Mutations in a minibinder against a reverse transcriptase-like protein

The target was a reverse transcriptase-like protein from Chloroflexota, possibly a single domain of it.

Target sequence: MIAQHGIESPFQHLTLFADGSLGAHHAGAGVVVVDRWQHIVAVANRTLPVMTNNEAEYAGLLLAMEIAHTLHAEFIEVRLDSEVVVFQMIGRFAVNSPALRQWHQQAAALARHFTKVRYTHIKRERNNIADALAVEASAGREWRTLLPEG

The starting design was a helical minibinder of 64 residues.

Starting sequence: DEMIEAVKKFVNELLENYDLSDSSAVVKAAAVMFKYFPDATIEDWFEAVEVVKRLWREHQERKQ

Co-folded model of the target and the binder:
């Protein structure tokens, strides 16, 4: 713990890029983790069972928040290119699908671990790394996290 | 730019030896960037990824 008397963790504030993708036999989630100095500090992906596109996007959000929690972040921004996920998480869209309601509830529960979470819709072109990681996972190719060595 | 030139060299060699998807080329290039350029910013990465995608597309067109 390095937060004593004004000393903060380097991961107290994180920005996370998240994406989901569908392949022939799997879905995939991809995440890029960026610190407050704009350095990438982690990347991850996860191969998932078959699901809908919106479910895979939620799985990307969950993976991002899981990583942020493991890094002990306090304030996070999650950037996604899914309007559905972002607007459901900020309360602008109703969550009427029973399947999406389950995903939304899990994301909301994880969000309670943080002092503040912001959800930001971004253009697909600004999510191209997380997309590549998700596509790789949807093809069954999981990469071990490229965490900072040391 | 030293990072961009390193990425170009790596990706060109990779594409000469393997038939990869653009996503595989991007992720493999990211491993190089992590290893050799740990201080790269997210904006440096956006630029590098665009270079990888361009090289991949040019390689695909030459195969046709």
């Amino acid at each position: 713990m390095i937060a004593q008397h004004g000393i903060e963790s380097p991961f107290q504030h994180l920005t996370l890029f998240a994406d989901g993708s569908l392949g022939a036999h799997h879905a995939g989630a991809g995440v890029v983790v960026v610190d407050r100095w704009q350095h990438i500090v982690a990347v991850a992906n996860r191969t998932l069972p078959v699901m809908t596109n919106n479910e895979a996007e939620y799985a990307g959000l969950l993976l991002a928040m899981e990583i942020a929690h493991t890094l002990h972040a306090e304030f996070i921004e999650v950037r996604l290119d899914s309007e559905v996920v972002v607007f459901q998480m900020i309360g602008r869209f109703a969550v009427n699908s029973p399947a999406l309601r389950q995903w939304h509830q899990q994301a909301a529960a994880l969000a309670r671990h943080f002092t503040k979470v912001r959800y930001t819709h971004i253009k697909r072109e600004r999510n191209n790394i997380a997309d590549a990681l998700a596509v790789e996972a949807s093809a069954g190719r999981e990469w071990r996290t490229l965490l900072p060595e040391g | 730019d030293e990072m961009i030139e390193a990425v170009k060299k790596f990706v060109n060699e990779l594409l000469e030896n393997y038939d990869l998807s653009d996503s595989s080329a991007v992720v493999k290039a990211a491993a190089v960037m992590f290893k050799y350029f740990p201080d790269a910013t997210i904006e440096d990465w956006f630029e590098a990824v665009e270079v990888v995608k361009r090289l991949w597309r040019e390689h695909q067109e030459r195969k046709q």

The target's site combined a helical stretch from N128 to E136, strand residues including F17, V34, V43 and W143, and loop residues such as Q38, I40 and R126. All structures and binding outcomes here were computed, not measured. Each mutant was built from and compared with the parent sequence, the best design up to that point. Mutations always refer to the binder.

Mutant 1. K28A+A40E+V49L changed two residues that grazed the target, K28 at W143 and A40 at Q38 to I40, along with V49, which rested on target N128 and I129. Introducing them was predicted to lower binding sharply. L49 packed against only I129, and binder F46 lost target F17. A shift of helix 3 may have been responsible, though no single mutation could be blamed.

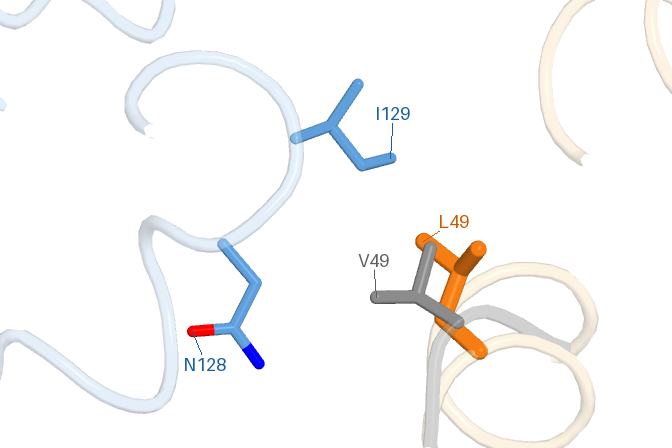
V49L beside target N128 and I129, with the old side chain in gray, the new one in orange and target residues in blue. Here and below, any dashes link polar atoms that lie close in one sampled model; the description keeps to bonds found in a majority of the models.

Mutant 2. D39Y+I42K+F46N replaced D39, which brushed target H39, I42, which lay against target F17, V34 and I40, and F46, which covered target F17 and R126. Our calculations indicated that this strongly disfavored complex formation. No reliable binding mode emerged, plausibly because polar side chains now faced a hydrophobic patch.

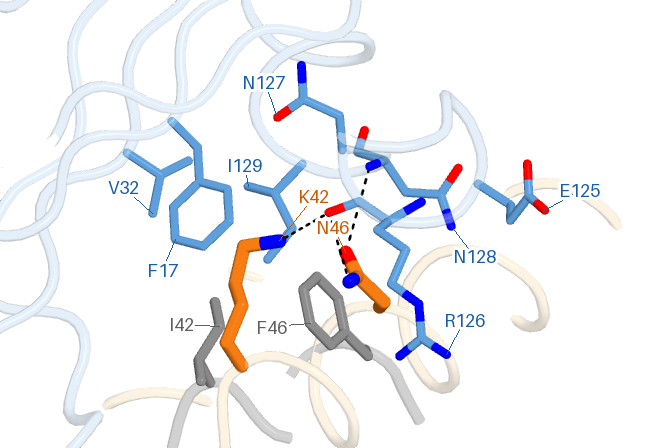
I42K and F46N, with target residues including F17, V32, R126 and I129.

Mutant 3. W45L shrank the helix 3 tryptophan that contacted target I40 and I129. The mutant's predicted affinity was far below that of the parent sequence. It could not be placed on the target with confidence. Leucine is hydrophobic too, but was probably too small to span both isoleucines.

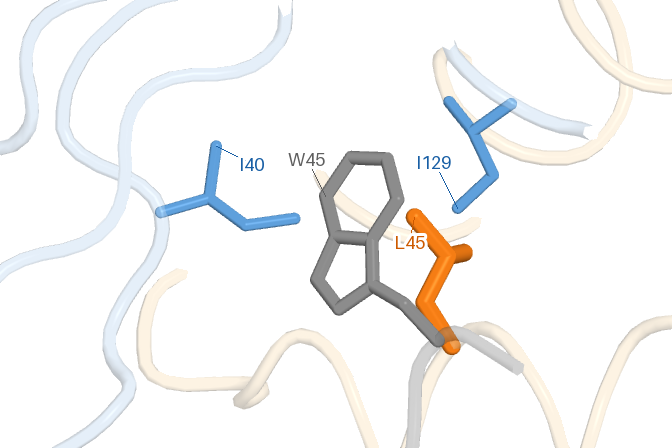
W45L with target I40 and I129.

Mutant 4. V26N altered a helix 2 valine that sat against target A132. Once it was introduced, the modelled interaction weakened greatly. The binder's position became uncertain, perhaps because an amide pressed against a methyl group sheds water without gaining a hydrogen bond partner.

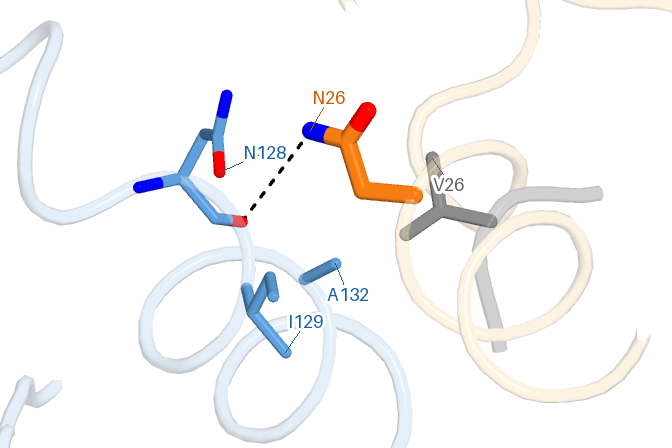
V26N with target N128, I129 and A132.

Mutant 5. A31V+D39I+F46R changed A31, which touched target L146, D39 at the edge of target H39, and F46 over target F17 and R126. These mutations were expected to reduce binding severely. The model gave no dependable complex. Placing arginine near target R126 may have caused repulsion, but the other mutations could also have contributed.

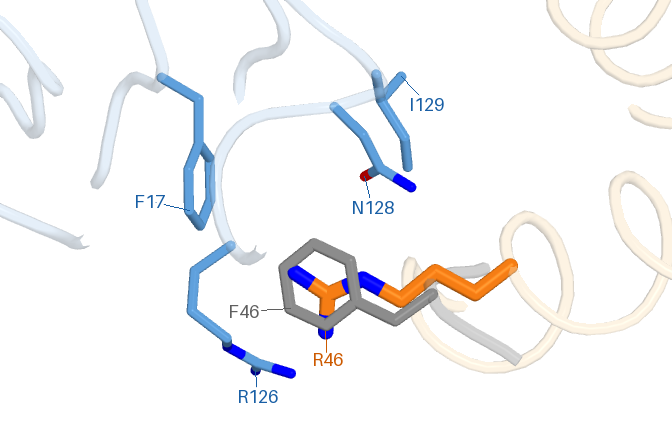
F46R with target F17, R126, N128 and I129.

Mutant 6. S21I replaced a loop serine that only skimmed target E136 and R141. Calculations indicated that it was roughly neutral toward complex formation, and it was not kept. I21 made the same faint contacts, so this rim position seemed to offer little surface to bury.

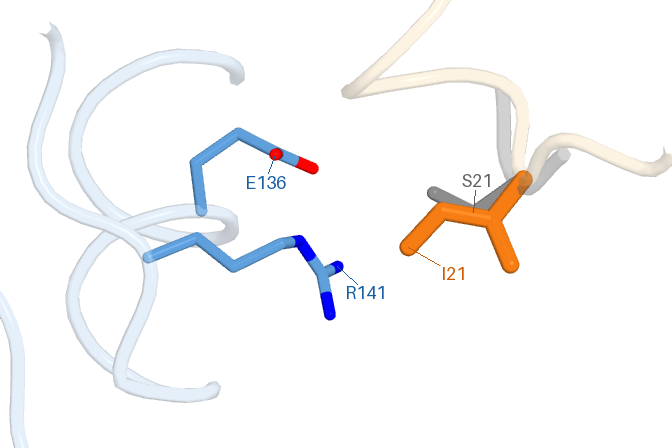
S21I with target E136 and R141.

Mutant 7. V49L, now alone, lengthened the side chain resting on target N128 and I129. Computed affinity was much lower than for the parent sequence. L49 lost I129 and scarcely reached N128. The space apparently suited compact valine, and this mutation could by itself account for the result of mutant 1.

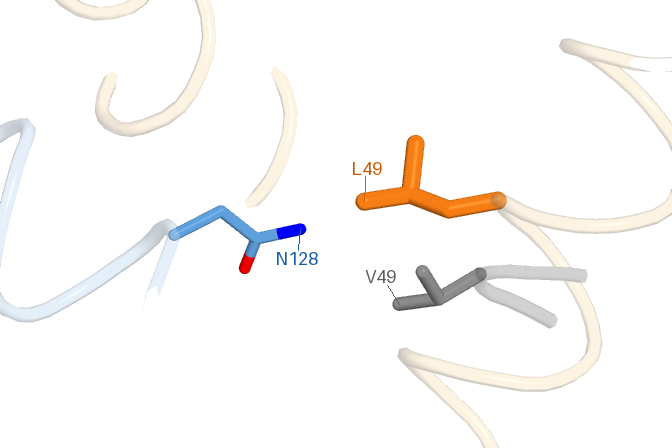
V49L near target N128, with the old binder superimposed on the new pose.

Mutant 8. E50F replaced a helix 3 glutamate that hydrogen bonded to target N128. With it in place, the predicted interaction persisted essentially unaltered, and the parent sequence was retained. F50 found no lasting partner on the target, suggesting that the lost bond had been worth little.

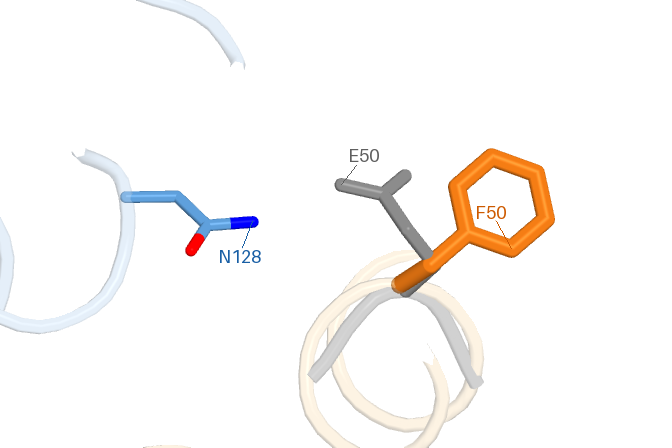
E50F with target N128.

Mutant 9. S23G+S24I+F46R removed both serines that hydrogen bonded to target E136, of which S23 also contacted target A132 and V135, and the ring covering target F17 and R126. The combination was predicted to lower binding drastically. No trustworthy arrangement was found. Both helices had been altered at the interface, so the cause could not be localized.

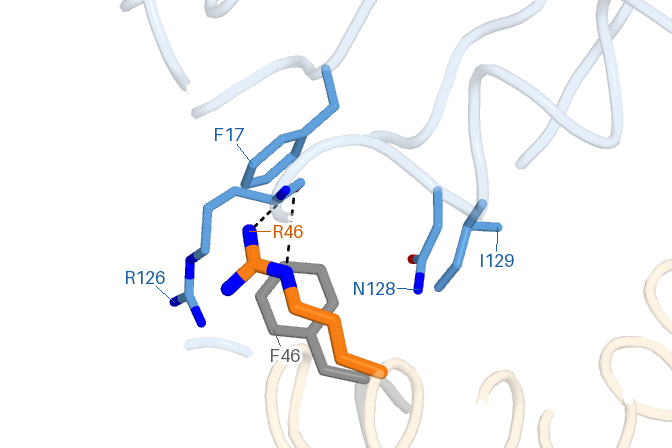
F46R among target F17, R126, N128 and I129.

Mutant 10. S23R+F34M+I42E changed S23 at target A132, V135 and E136, F34 on target I40, A42 and V43, and I42 on target F17, V34 and I40. Modelling indicated that it heavily disfavored complex formation. R23 and E42 formed salt bridges with target D131 and R79, respectively, and M34 reached target T145 and L147. However, M34 and E42 both lost target I40, E42 lost target V34, and binder F46 lost target F17. The new charge pairs apparently could not repay the lost hydrophobic packing.

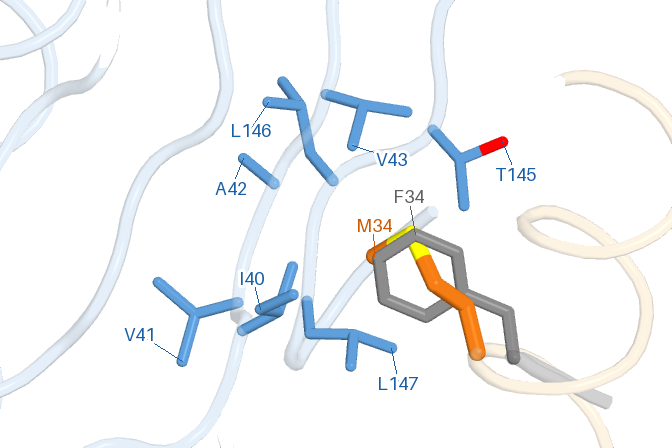
F34M with target I40 to V43 and T145 to L147.

Mutant 11. S23M+D39F+F46D replaced S23 beside target E136, D39 near target H39, and F46 on target F17 and R126. Predicted affinity fell far short of that of the parent sequence. The binder had no well-defined placement. Losing the F46 ring, as in mutants 2, 5 and 9, was a likely contributor, though it was not isolated.

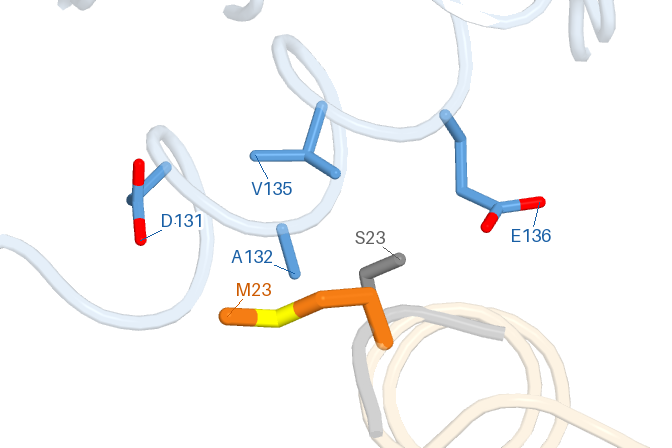
S23M with target D131, A132, V135 and E136.

Mutant 12. S23Y enlarged the serine that touched target A132 and V135 and hydrogen bonded to target E136. The modelled interaction stayed about the same, and the mutation was not adopted. Y23 still packed against A132 and V135, but its bond to E136 was gone, as was the one from the backbone of binder S24. Binder F34 and W45 gained target V41 and V43, respectively, which may have compensated.

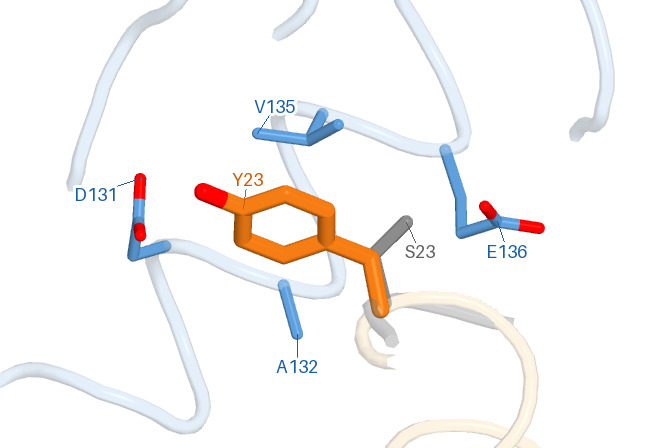
S23Y with target D131, A132, V135 and E136.

Mutant 13. V26A+E43F+K53R changed V26 on target A132, E43 in a salt bridge with target R126, and K53, which grazed target N128. Introducing them was expected to lower binding substantially. No convincing complex was obtained. Trimming V26 or removing the salt bridge could each have been responsible.

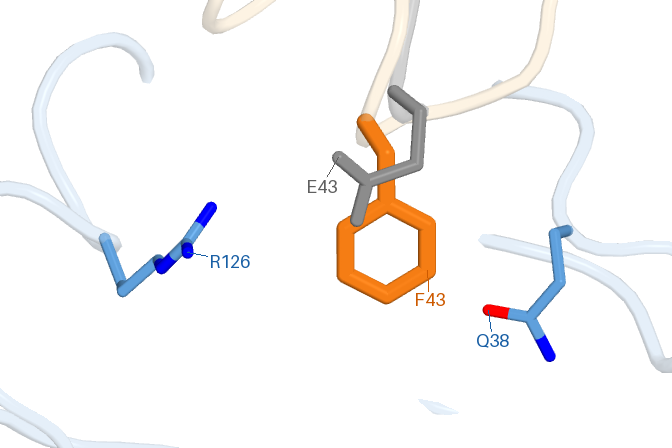
E43F with target Q38 and R126.

Mutant 14. F34W enlarged the helix 2 ring lying on target I40, A42 and V43. Our calculations indicated that it favored complex formation, and this mutant became the parent sequence. W34 kept those contacts, added target V41, L146, L147 and P148, and hydrogen bonded to the backbone of target I40. The broader indole probably covered this hydrophobic surface more fully.

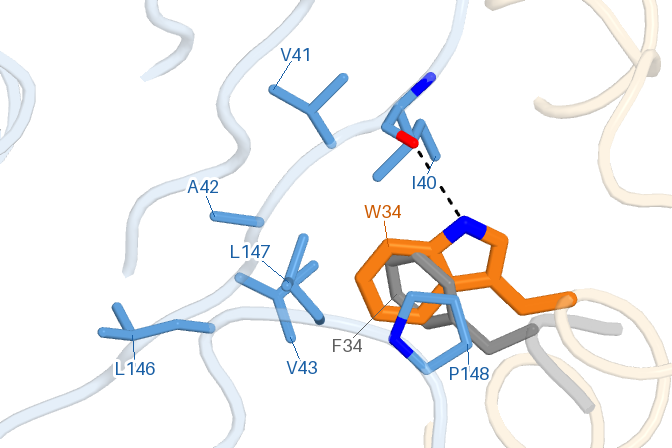
F34W with target I40 to V43 and L146 to P148.

Mutant 15. L20V+K28H+K53Y changed L20, which had no persistent target contact, and K28 and K53, which had lightly touched target W143 and N128, respectively. Predicted affinity was higher than that of the parent sequence, and all three were carried forward with F34W. V20 and H28 made no steady contact, while Y53 only brushed target N128 and A132. Binder A30, W34 and W45 gained target W143, T145 and V43, respectively, although W34 lost its hydrogen bond and target V43 and P148. The binder may have settled differently, but the contacts did not single out a cause.

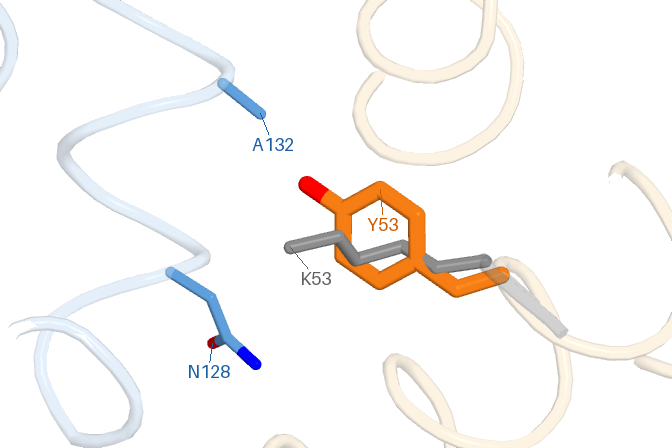
K53Y with target N128 and A132.

Mutant 16. M3L+F46D+R57K changed two residues with no steady hold on the target, plus F46, which now contacted target F17, R126 and I129. Once they were introduced, the predicted interaction weakened, and they were discarded. None of the new residues engaged the target consistently, and the contacts just gained by binder A30, W34 and W45 disappeared. Loss of the ring was the likeliest cause, since the other mutations were conservative.

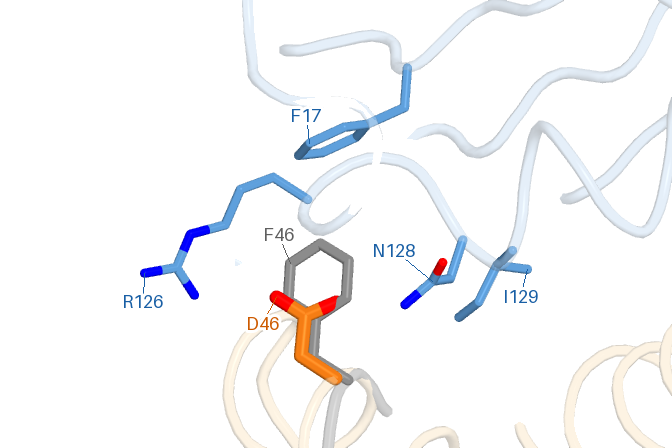
F46D with target F17, R126, N128 and I129.

The best design was mutant 15, carrying L20V+K28H+F34W+K53Y. It was predicted to bind far better than the starting design, with a confidently modelled interface.

Final sequence: DEMIEAVKKFVNELLENYDVSDSSAVVHAAAVMWKYFPDATIEDWFEAVEVVYRLWREHQERKQ

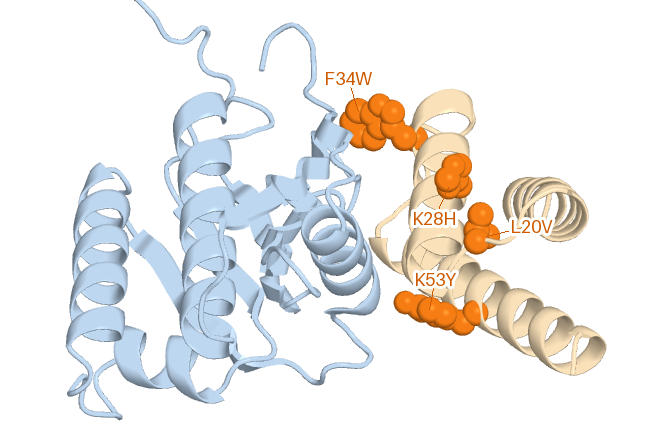
The final complex, with the target in pale blue, the binder in pale orange and side chains that differ from the start as orange spheres.

Overall, the predictions favored a closely fitted hydrophobic interface. On binder helix 2, they favored tryptophan at 34 over target I40 to A42, and valine rather than asparagine at 26 against target A132. Binder V27, A30 and A31 covered target W143, though none was tested alone. On helix 3, they favored the large W45 across target I40 and I129, and the compact V49 against target I129; leucine suited neither position. Binder I42 and F46 covered target F17, and every mutant with a polar or charged residue at either position fared worse, although always alongside other mutations.

Polar contacts at the rim seemed more negotiable. Binder positions 21, 23 and 50 each accepted a larger, less polar residue without a predicted gain, while the salt bridge from binder E43 to target R126 was never tested separately. The calculations argued chiefly against putting polar groups into the packed face or trading its hydrophobic contacts for new salt bridges.